# Mutating a minibinder against an Intestinimonas TetR/AcrR family protein

Our target is a TetR/AcrR family transcriptional regulator C-terminal domain-containing protein from Intestinimonas.

Target sequence: MPANTKTMIAETFFNMAKGKSIDKITVTDLVERCKISRQTFYYHFKDIMDVLEWGMGETAERTLVRSLEASSDREAMGIFVSMMVENRGFLRRLLNSQHREQIERIIVEGLRTYLQKAYQLRAPRHTIDHTDLGLLLDFCAYGLAGILFQVGQQEQVDEKLLTDQLYRMLTGRFFTPSLERP

Starting minibinder: MEEIIRRLQAHPDPLYRRVGSKIAARLARNSDPDSDDYMLTRNYAKLLLERIESGSAQAPALARVVEKYLDQ

The two are predicted to dock like this:
């Protein structure tokens, strides 16, 4: 099926969500705005939450692709933080939805998928024992989700400071002394 | 992996055909299939085809990232 239709539906949805609660956006309103049939909508998506999940996945994919062009892991972290900050108003509205619990699960799973792809594409050999990798991905996904939810509540965010803090935490520089030796 | 390369090389978009050919050449000249370069090239090929076939708007940008890597 052509991605053009799914992308158009998702873009229309996100534009509508800028002006009102996602709890008030119905399939009827969305298909009317898109100028498509309900049959066409249901061919692509199960419901409104499916549209949200797909669109957030596209945002994460765009961020990942940009991060692959980064010259350093710190720059890649900055790209991720910038995405968080740019979308914090929308995230705030999502977290006020009656679907909050489902949205939180979508975000955590999306972050886990993002991190797994980033790990594989920036560290192509597994340098971490595979029994540890699953837990590491979960820990980082839930941790970053918590930070993302916190950023969604903030009026001001210092992107450079947040980038430095997350970078140091995820590389162990908060807790790893410079006493490592061969 | 042969199938992924074939589908890229058969794609109507010349960007994807060109990248598919560069992937094939990179993998063919690499003598160690367990090397980081070989594994990364394979992972890029898999991701690129997946994004193309899912209709992701990011597929062209990803293809350019992959091409830049292959040109090094």
């Amino acid at each position: 099926m052509p991605a053009n239709t799914k992308t158009m539906i998702a873009e229309t949805f996100f534009n509508m969500a800028k002006g009102k609660s996602i709890d008030k956006i119905t399939v009827t309103d969305l298909v009317e705005r898109c100028k498509i049939s309900r049959q066409t909508f249901y061919y692509h998506f199960k419901d409104i939450m499916d549209v949200l999940e797909w669109g957030m996945g596209e945002t994460a994919e765009r961020t990942l692709v940009r991060s692959l062009e980064a010259s350093s892991d710190r720059e890649a972290m900055g790209i991720f933080v910038s995405m968080m900050v740019e979308n914090r108003g929308f995230l705030r509205r999502l977290l006020n939805s009656q679907h909050r619990e489902q949205i939180e699960r979508i975000i955590v799973e999306g972050l886990r998928t993002y991190l797994q792809k980033a790990y594989q594409l920036r560290a192509p050999r597994h340098t971490i024992d595979h029994t540890d990798l699953g837990l590491l991905l979960d820990f980082c996904a839930y941790g970053l989700a918590g930070i993302l939810f916190q950023v969604g509540q903030q009026e001001q965010v210092d992107e450079k400071l947040l980038t430095d803090q997350l970078y140091r935490m995820l590389t162990g520089r908060f807790f790893t002394p410079s006493l490592e030796r061969p | 992996m042969e199938e992924i390369i074939r589908r890229l090389q058969a794609h109507p978009d010349p960007l994807y055909r060109r990248v598919g050919s560069k992937i094939a050449a990179r993998l063919a000249r690499n003598s160690d299939p367990d090397s980081d370069d070989y594994m990364l090239t394979r992972n890029y090929a898999k991701l690129l085809l997946e994004r193309i076939e899912s209709g992701s708007a990011q597929a062209p940008a990803l293809a350019r990232v992959v091409e830049k890597y292959l040109d090094q």

Every structure and binding effect we discuss comes from computation rather than measurement.

## p.Leu40Ala and p.Ser54Lys

It seems that this double mutant binds less strongly than the current lead, our starting design, in the prediction. Binder Leu40 rests against target Leu121 and Pro124, while Ser54 has no lasting contact. The mutant cannot be placed reliably. Losing leucine's hydrophobic bulk is a plausible cause, but we cannot separate the two mutations.

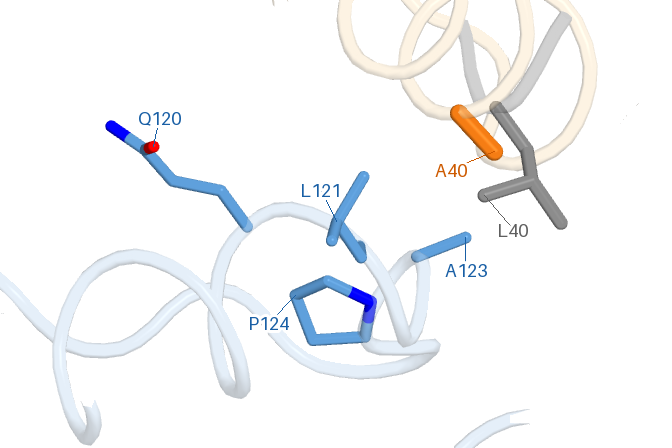
Here is p.Leu40Ala by target Leu121 and Pro124, with the old side chain gray, the new one orange and target residues blue. Here and below, any dashes link polar atoms that lie close in one sampled model; the text follows the consensus of the predictions, so the two can differ.

## p.Met39Ile

Predicted binding after p.Met39Ile is about unchanged. Methionine lies against the target's loop at Pro124 and Arg125. The shorter, branched isoleucine gives up that contact, which suggests it contributes little.

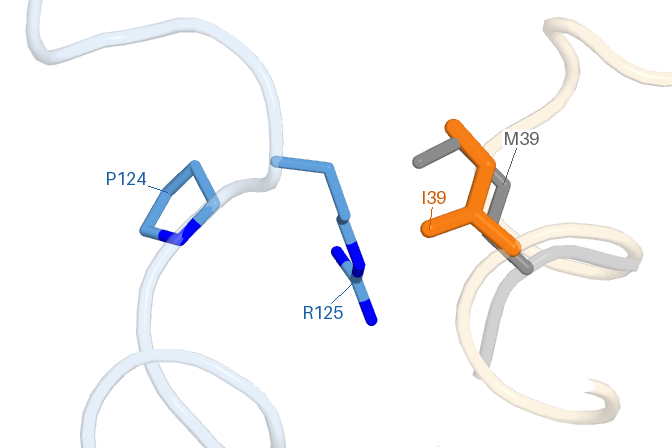
We see p.Met39Ile beside target Pro124 and Arg125.

## p.Leu62Asp

Once p.Leu62Asp is in the sequence, predicted affinity is lower. Leu62, in the binder's fourth helix, meets target Val65. With aspartate, no dependable binding arrangement emerges, perhaps because a short, charged side chain suits neither the helix nor that greasy neighbor.

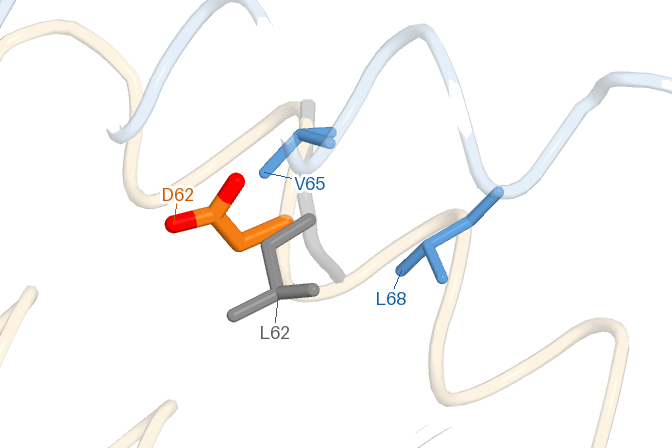
This is p.Leu62Asp near target Val65 and Leu68.

## p.Met39Asp and p.Val65Gly

This mutant is predicted to bind less avidly than the current lead, and its placement is uncertain. Binder Met39 had touched target Pro124 and Arg125, and binder Val65 target Leu68 and Glu69. Glycine removes a side chain and tends to loosen helices, though aspartate may share the blame.

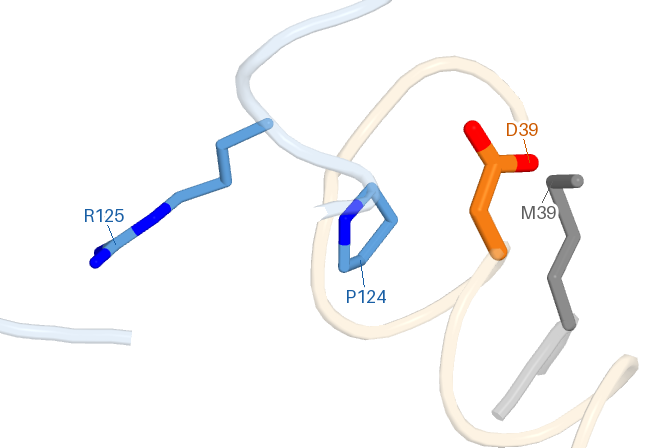
The view shows p.Met39Asp with target Pro124 and Arg125.

## p.Leu47Gln

If the binder takes on p.Leu47Gln, we expect enhanced engagement. Leucine, in the third helix, only grazes target Glu61, Lys117 and Leu121, whereas glutamine settles against Leu121. Its polar tip may suit these partly charged surroundings better. This becomes the current lead.

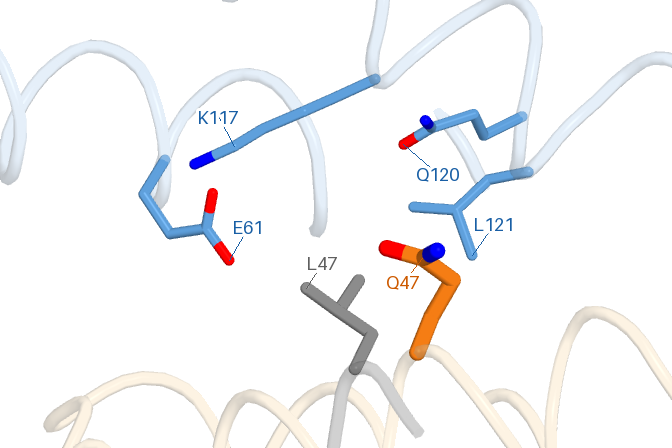
Around p.Leu47Gln are target Glu61, Lys117, Gln120 and Leu121.

## p.Leu62Val

The p.Leu62Val mutant seems, as modelled, to bind far less strongly than the current lead. Binder Leu62 now only brushes target Val65 and Leu68, yet valine leaves no reliable placement. Such light contacts hardly explain the loss, so leucine may be supporting the binder's own helix.

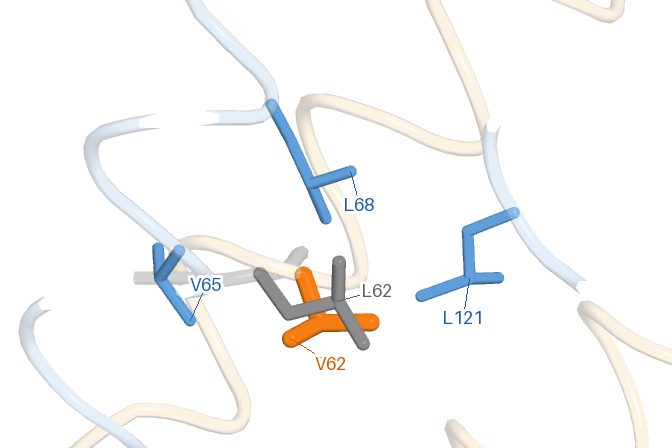
Here p.Leu62Val appears with target Val65, Leu68 and Leu121.

## p.Thr41Val and p.Lys46Glu

Predicted binding after this pair is greatly improved. Neither third-helix position holds a steady target contact, before or after, so the contacts offer no explanation. The effect could come through the binder's fold or overall charge, and we cannot credit either mutation alone. Both join the current lead.

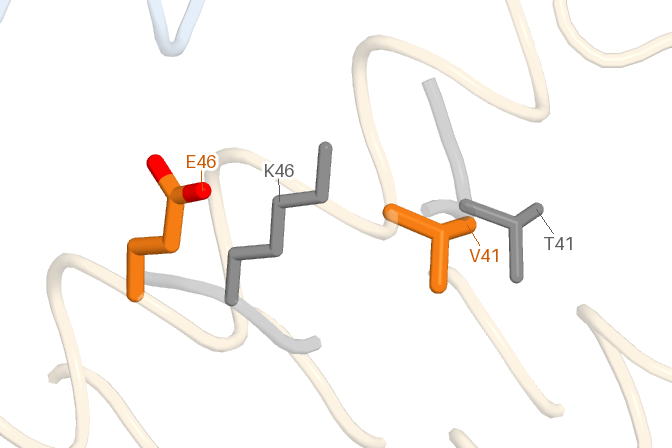
We see p.Thr41Val and p.Lys46Glu, with no target residue close enough to draw.

## p.Arg51Met

With p.Arg51Met in place, computed affinity is higher. Binder Arg51 forms a salt bridge with target Glu61, but also sits near the positive Lys117. Methionine still lies against Glu61, without that repulsion. Meanwhile, binder Glu50 gains a salt bridge to target Lys117, and binder Gln47 loses a hydrogen bond to target Gln120. The trade appears favorable, and we keep Met51.

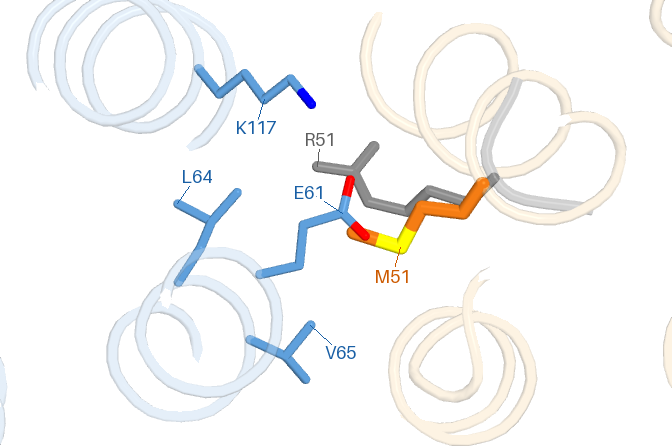
This is p.Arg51Met among target Glu61, Leu64, Val65 and Lys117.

## p.Ser56Val

The p.Ser56Val mutant is expected to bind less avidly than the current lead. From a binder loop, serine hydrogen-bonds to target Glu58 and Glu61. Valine touches target Trp54 and Glu61 instead, but has no hydroxyl to offer. Those carboxylates apparently prefer a hydrogen-bond donor.

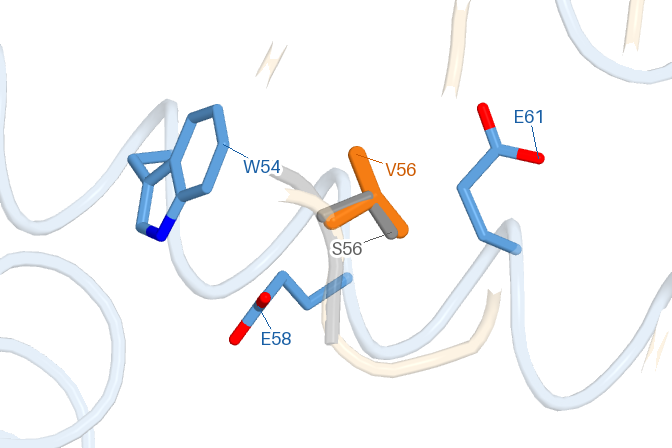
The view shows p.Ser56Val with target Trp54, Glu58 and Glu61.

## p.Met51Gln

If the binder takes on p.Met51Gln, predicted engagement is impaired. Glutamine replaces methionine's packing against target Glu61 with a hydrogen bond. Since arginine also does less well here, I infer that this position favors nonpolar packing over polar pairing.

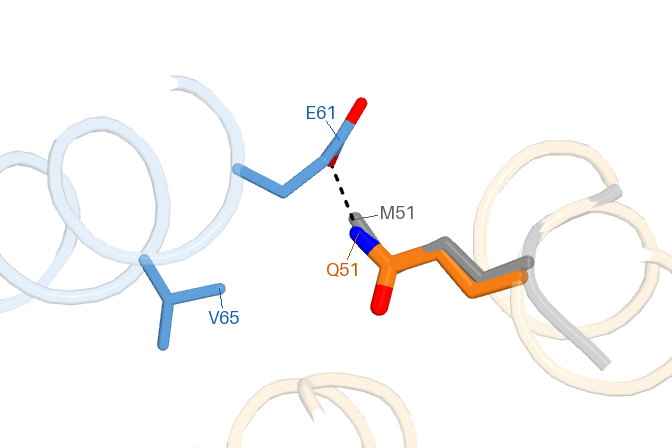
Beside p.Met51Gln are target Glu61 and Val65.

## p.Glu50Leu

It seems from the prediction that p.Glu50Leu binds about as strongly as the current lead. The salt bridge to target Lys117 disappears, and leucine finds no steady partner. Exposed salt bridges often contribute little, since water competes for both charges. We stay with Glu50.

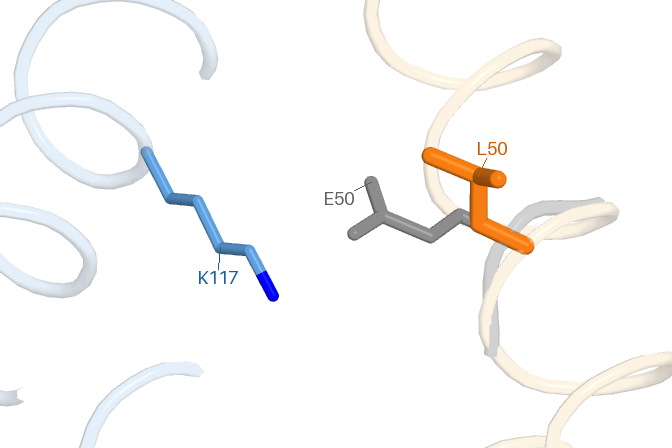
Here is p.Glu50Leu near target Lys117.

## p.Glu50Lys and p.Leu62Ala

Modelled binding after these two mutations is reduced. Lysine gives up the salt bridge to target Lys117. Alanine still grazes target Val65, but loses leucine's light touch on Leu68. From this mutant alone, either change could be responsible.

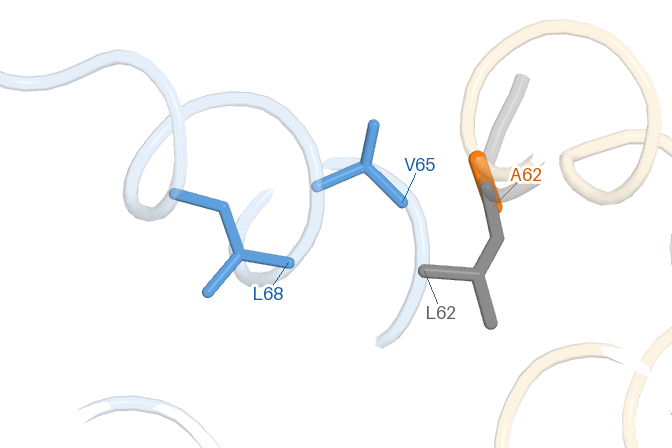
We see p.Leu62Ala with target Val65 and Leu68.

## p.Glu50Lys

Once p.Glu50Lys is in the sequence by itself, predicted affinity is essentially unchanged. The bridge to target Lys117 again goes, with nothing replacing it. That points to p.Leu62Ala as the costly half of the previous pair.

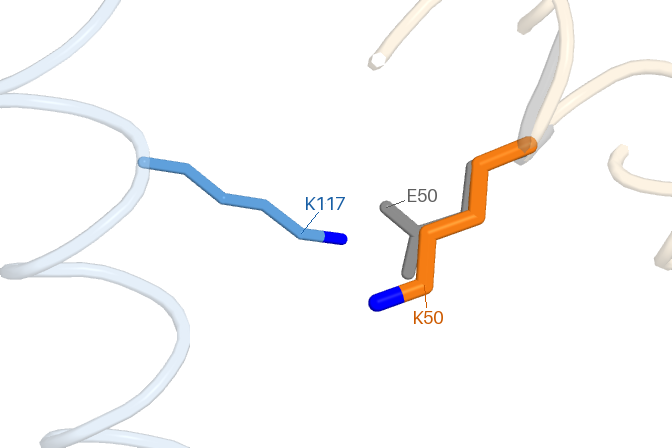
This is p.Glu50Lys beside target Lys117.

## p.Met39Gln

The p.Met39Gln mutant is predicted to bind about as well as the current lead. Methionine leans on target Arg125, and glutamine makes no lasting contact. As with isoleucine, that interaction looks dispensable.

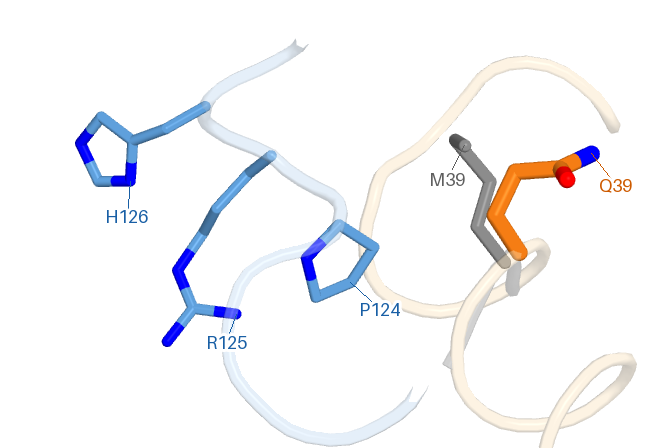
The view shows p.Met39Gln with target Pro124, Arg125 and His126.

## p.Leu62Ser

If the binder takes on p.Leu62Ser, we expect severely impaired engagement. Leucine's glancing contacts with target Val65 and Leu68 give way to no trustworthy placement at all. Serine, valine and aspartate all favor helices less than leucine does, while alanine lacks its bulk. This position may need both properties.

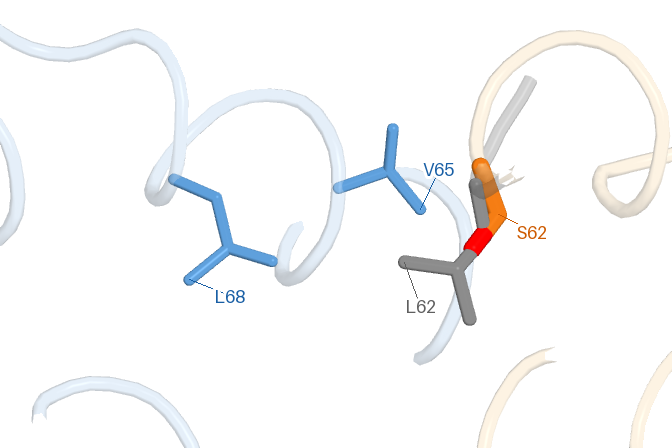
Here p.Leu62Ser appears near target Val65 and Leu68.

## p.Asp36Glu

As modelled, p.Asp36Glu seems to bind about as strongly as the current lead. Aspartate, in the third helix, rests against target Arg125. The longer glutamate keeps the charge but only skims Pro124 and Arg125, so a close fit here appears unnecessary.

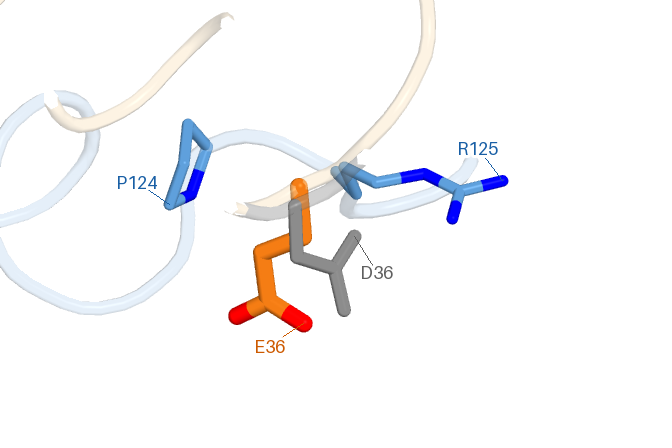
Next to p.Asp36Glu are target Pro124 and Arg125.

## p.Asn43Gly

Predicted binding after p.Asn43Gly is much the same. Asparagine lies against target Gln120 and hydrogen-bonds to its backbone, whereas glycine scarcely reaches Gln120 and Leu121. Binder Val65 also loses contact with target Leu68. The contacts do not explain why these losses cost so little.

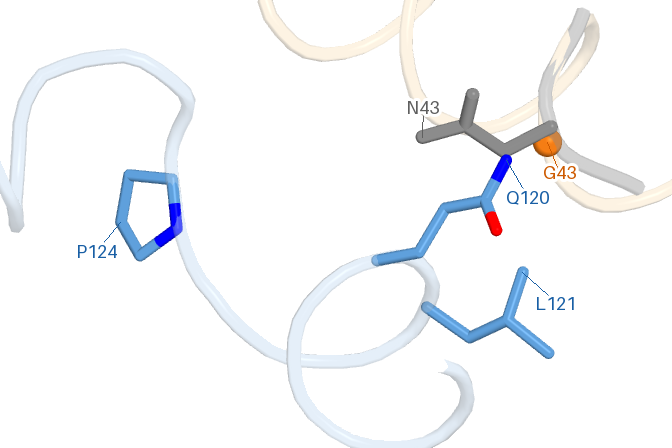
We see p.Asn43Gly with target Gln120, Leu121 and Pro124.

## p.Asp36Asn and p.Glu50Arg

With both mutations in the sequence, computed affinity is about unchanged. Asparagine leaves target Arg125 and just brushes Pro124, while arginine loses the bridge to target Lys117. This fits the tolerance we have seen at both positions, and the current lead stands.

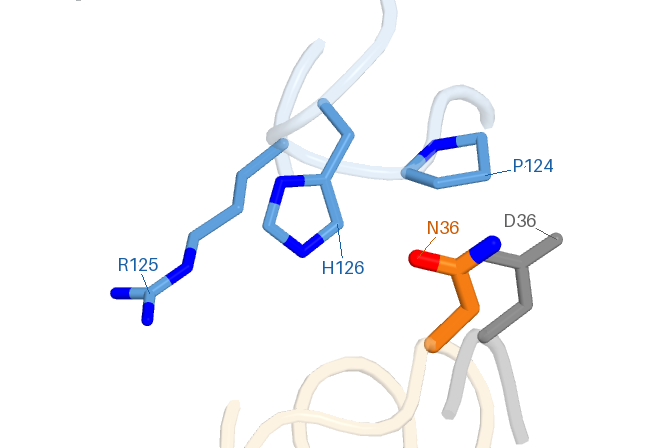
This is p.Asp36Asn near target Pro124, Arg125 and His126.

## What this target wants from a binder

Our best design carries p.Thr41Val, p.Lys46Glu, p.Leu47Gln and p.Arg51Met. It is predicted to bind far better than the start, with a confidently modelled interface.

Final sequence: MEEIIRRLQAHPDPLYRRVGSKIAARLARNSDPDSDDYMLVRNYAEQLLEMIESGSAQAPALARVVEKYLDQ

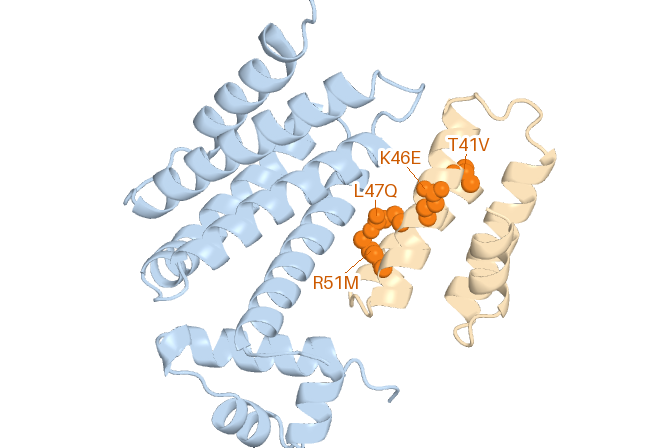
The whole final complex shows the target in pale blue, the binder in pale orange and the changed side chains as orange spheres.

The predictions favor a binder that covers target Leu121 with Leu40, Tyr44 and Gln47, with glutamine preferred over leucine at 47. Around target Glu58 and Glu61, they favor nonpolar methionine at binder position 51 and a hydrogen-bonding serine at 56. The binder's Ala57 backbone also bonds to target Glu58, its Gln58 meets target Glu61 and Arg62, and its Val65 meets target Leu68 and Glu69. Binder Tyr44, Ala57 and Gln58 go untested, and Leu40 and Val65 change only in pairs, so their importance is less certain.

Away from close contact, the predictions favor keeping binder Leu62, and Val41 together with Glu46. Binder positions 36, 39, 43 and 50 tolerate losing their contacts. What the predictions tell us to avoid is valine at 56, arginine or glutamine at 51, and, above all, smaller or polar replacements for Leu62.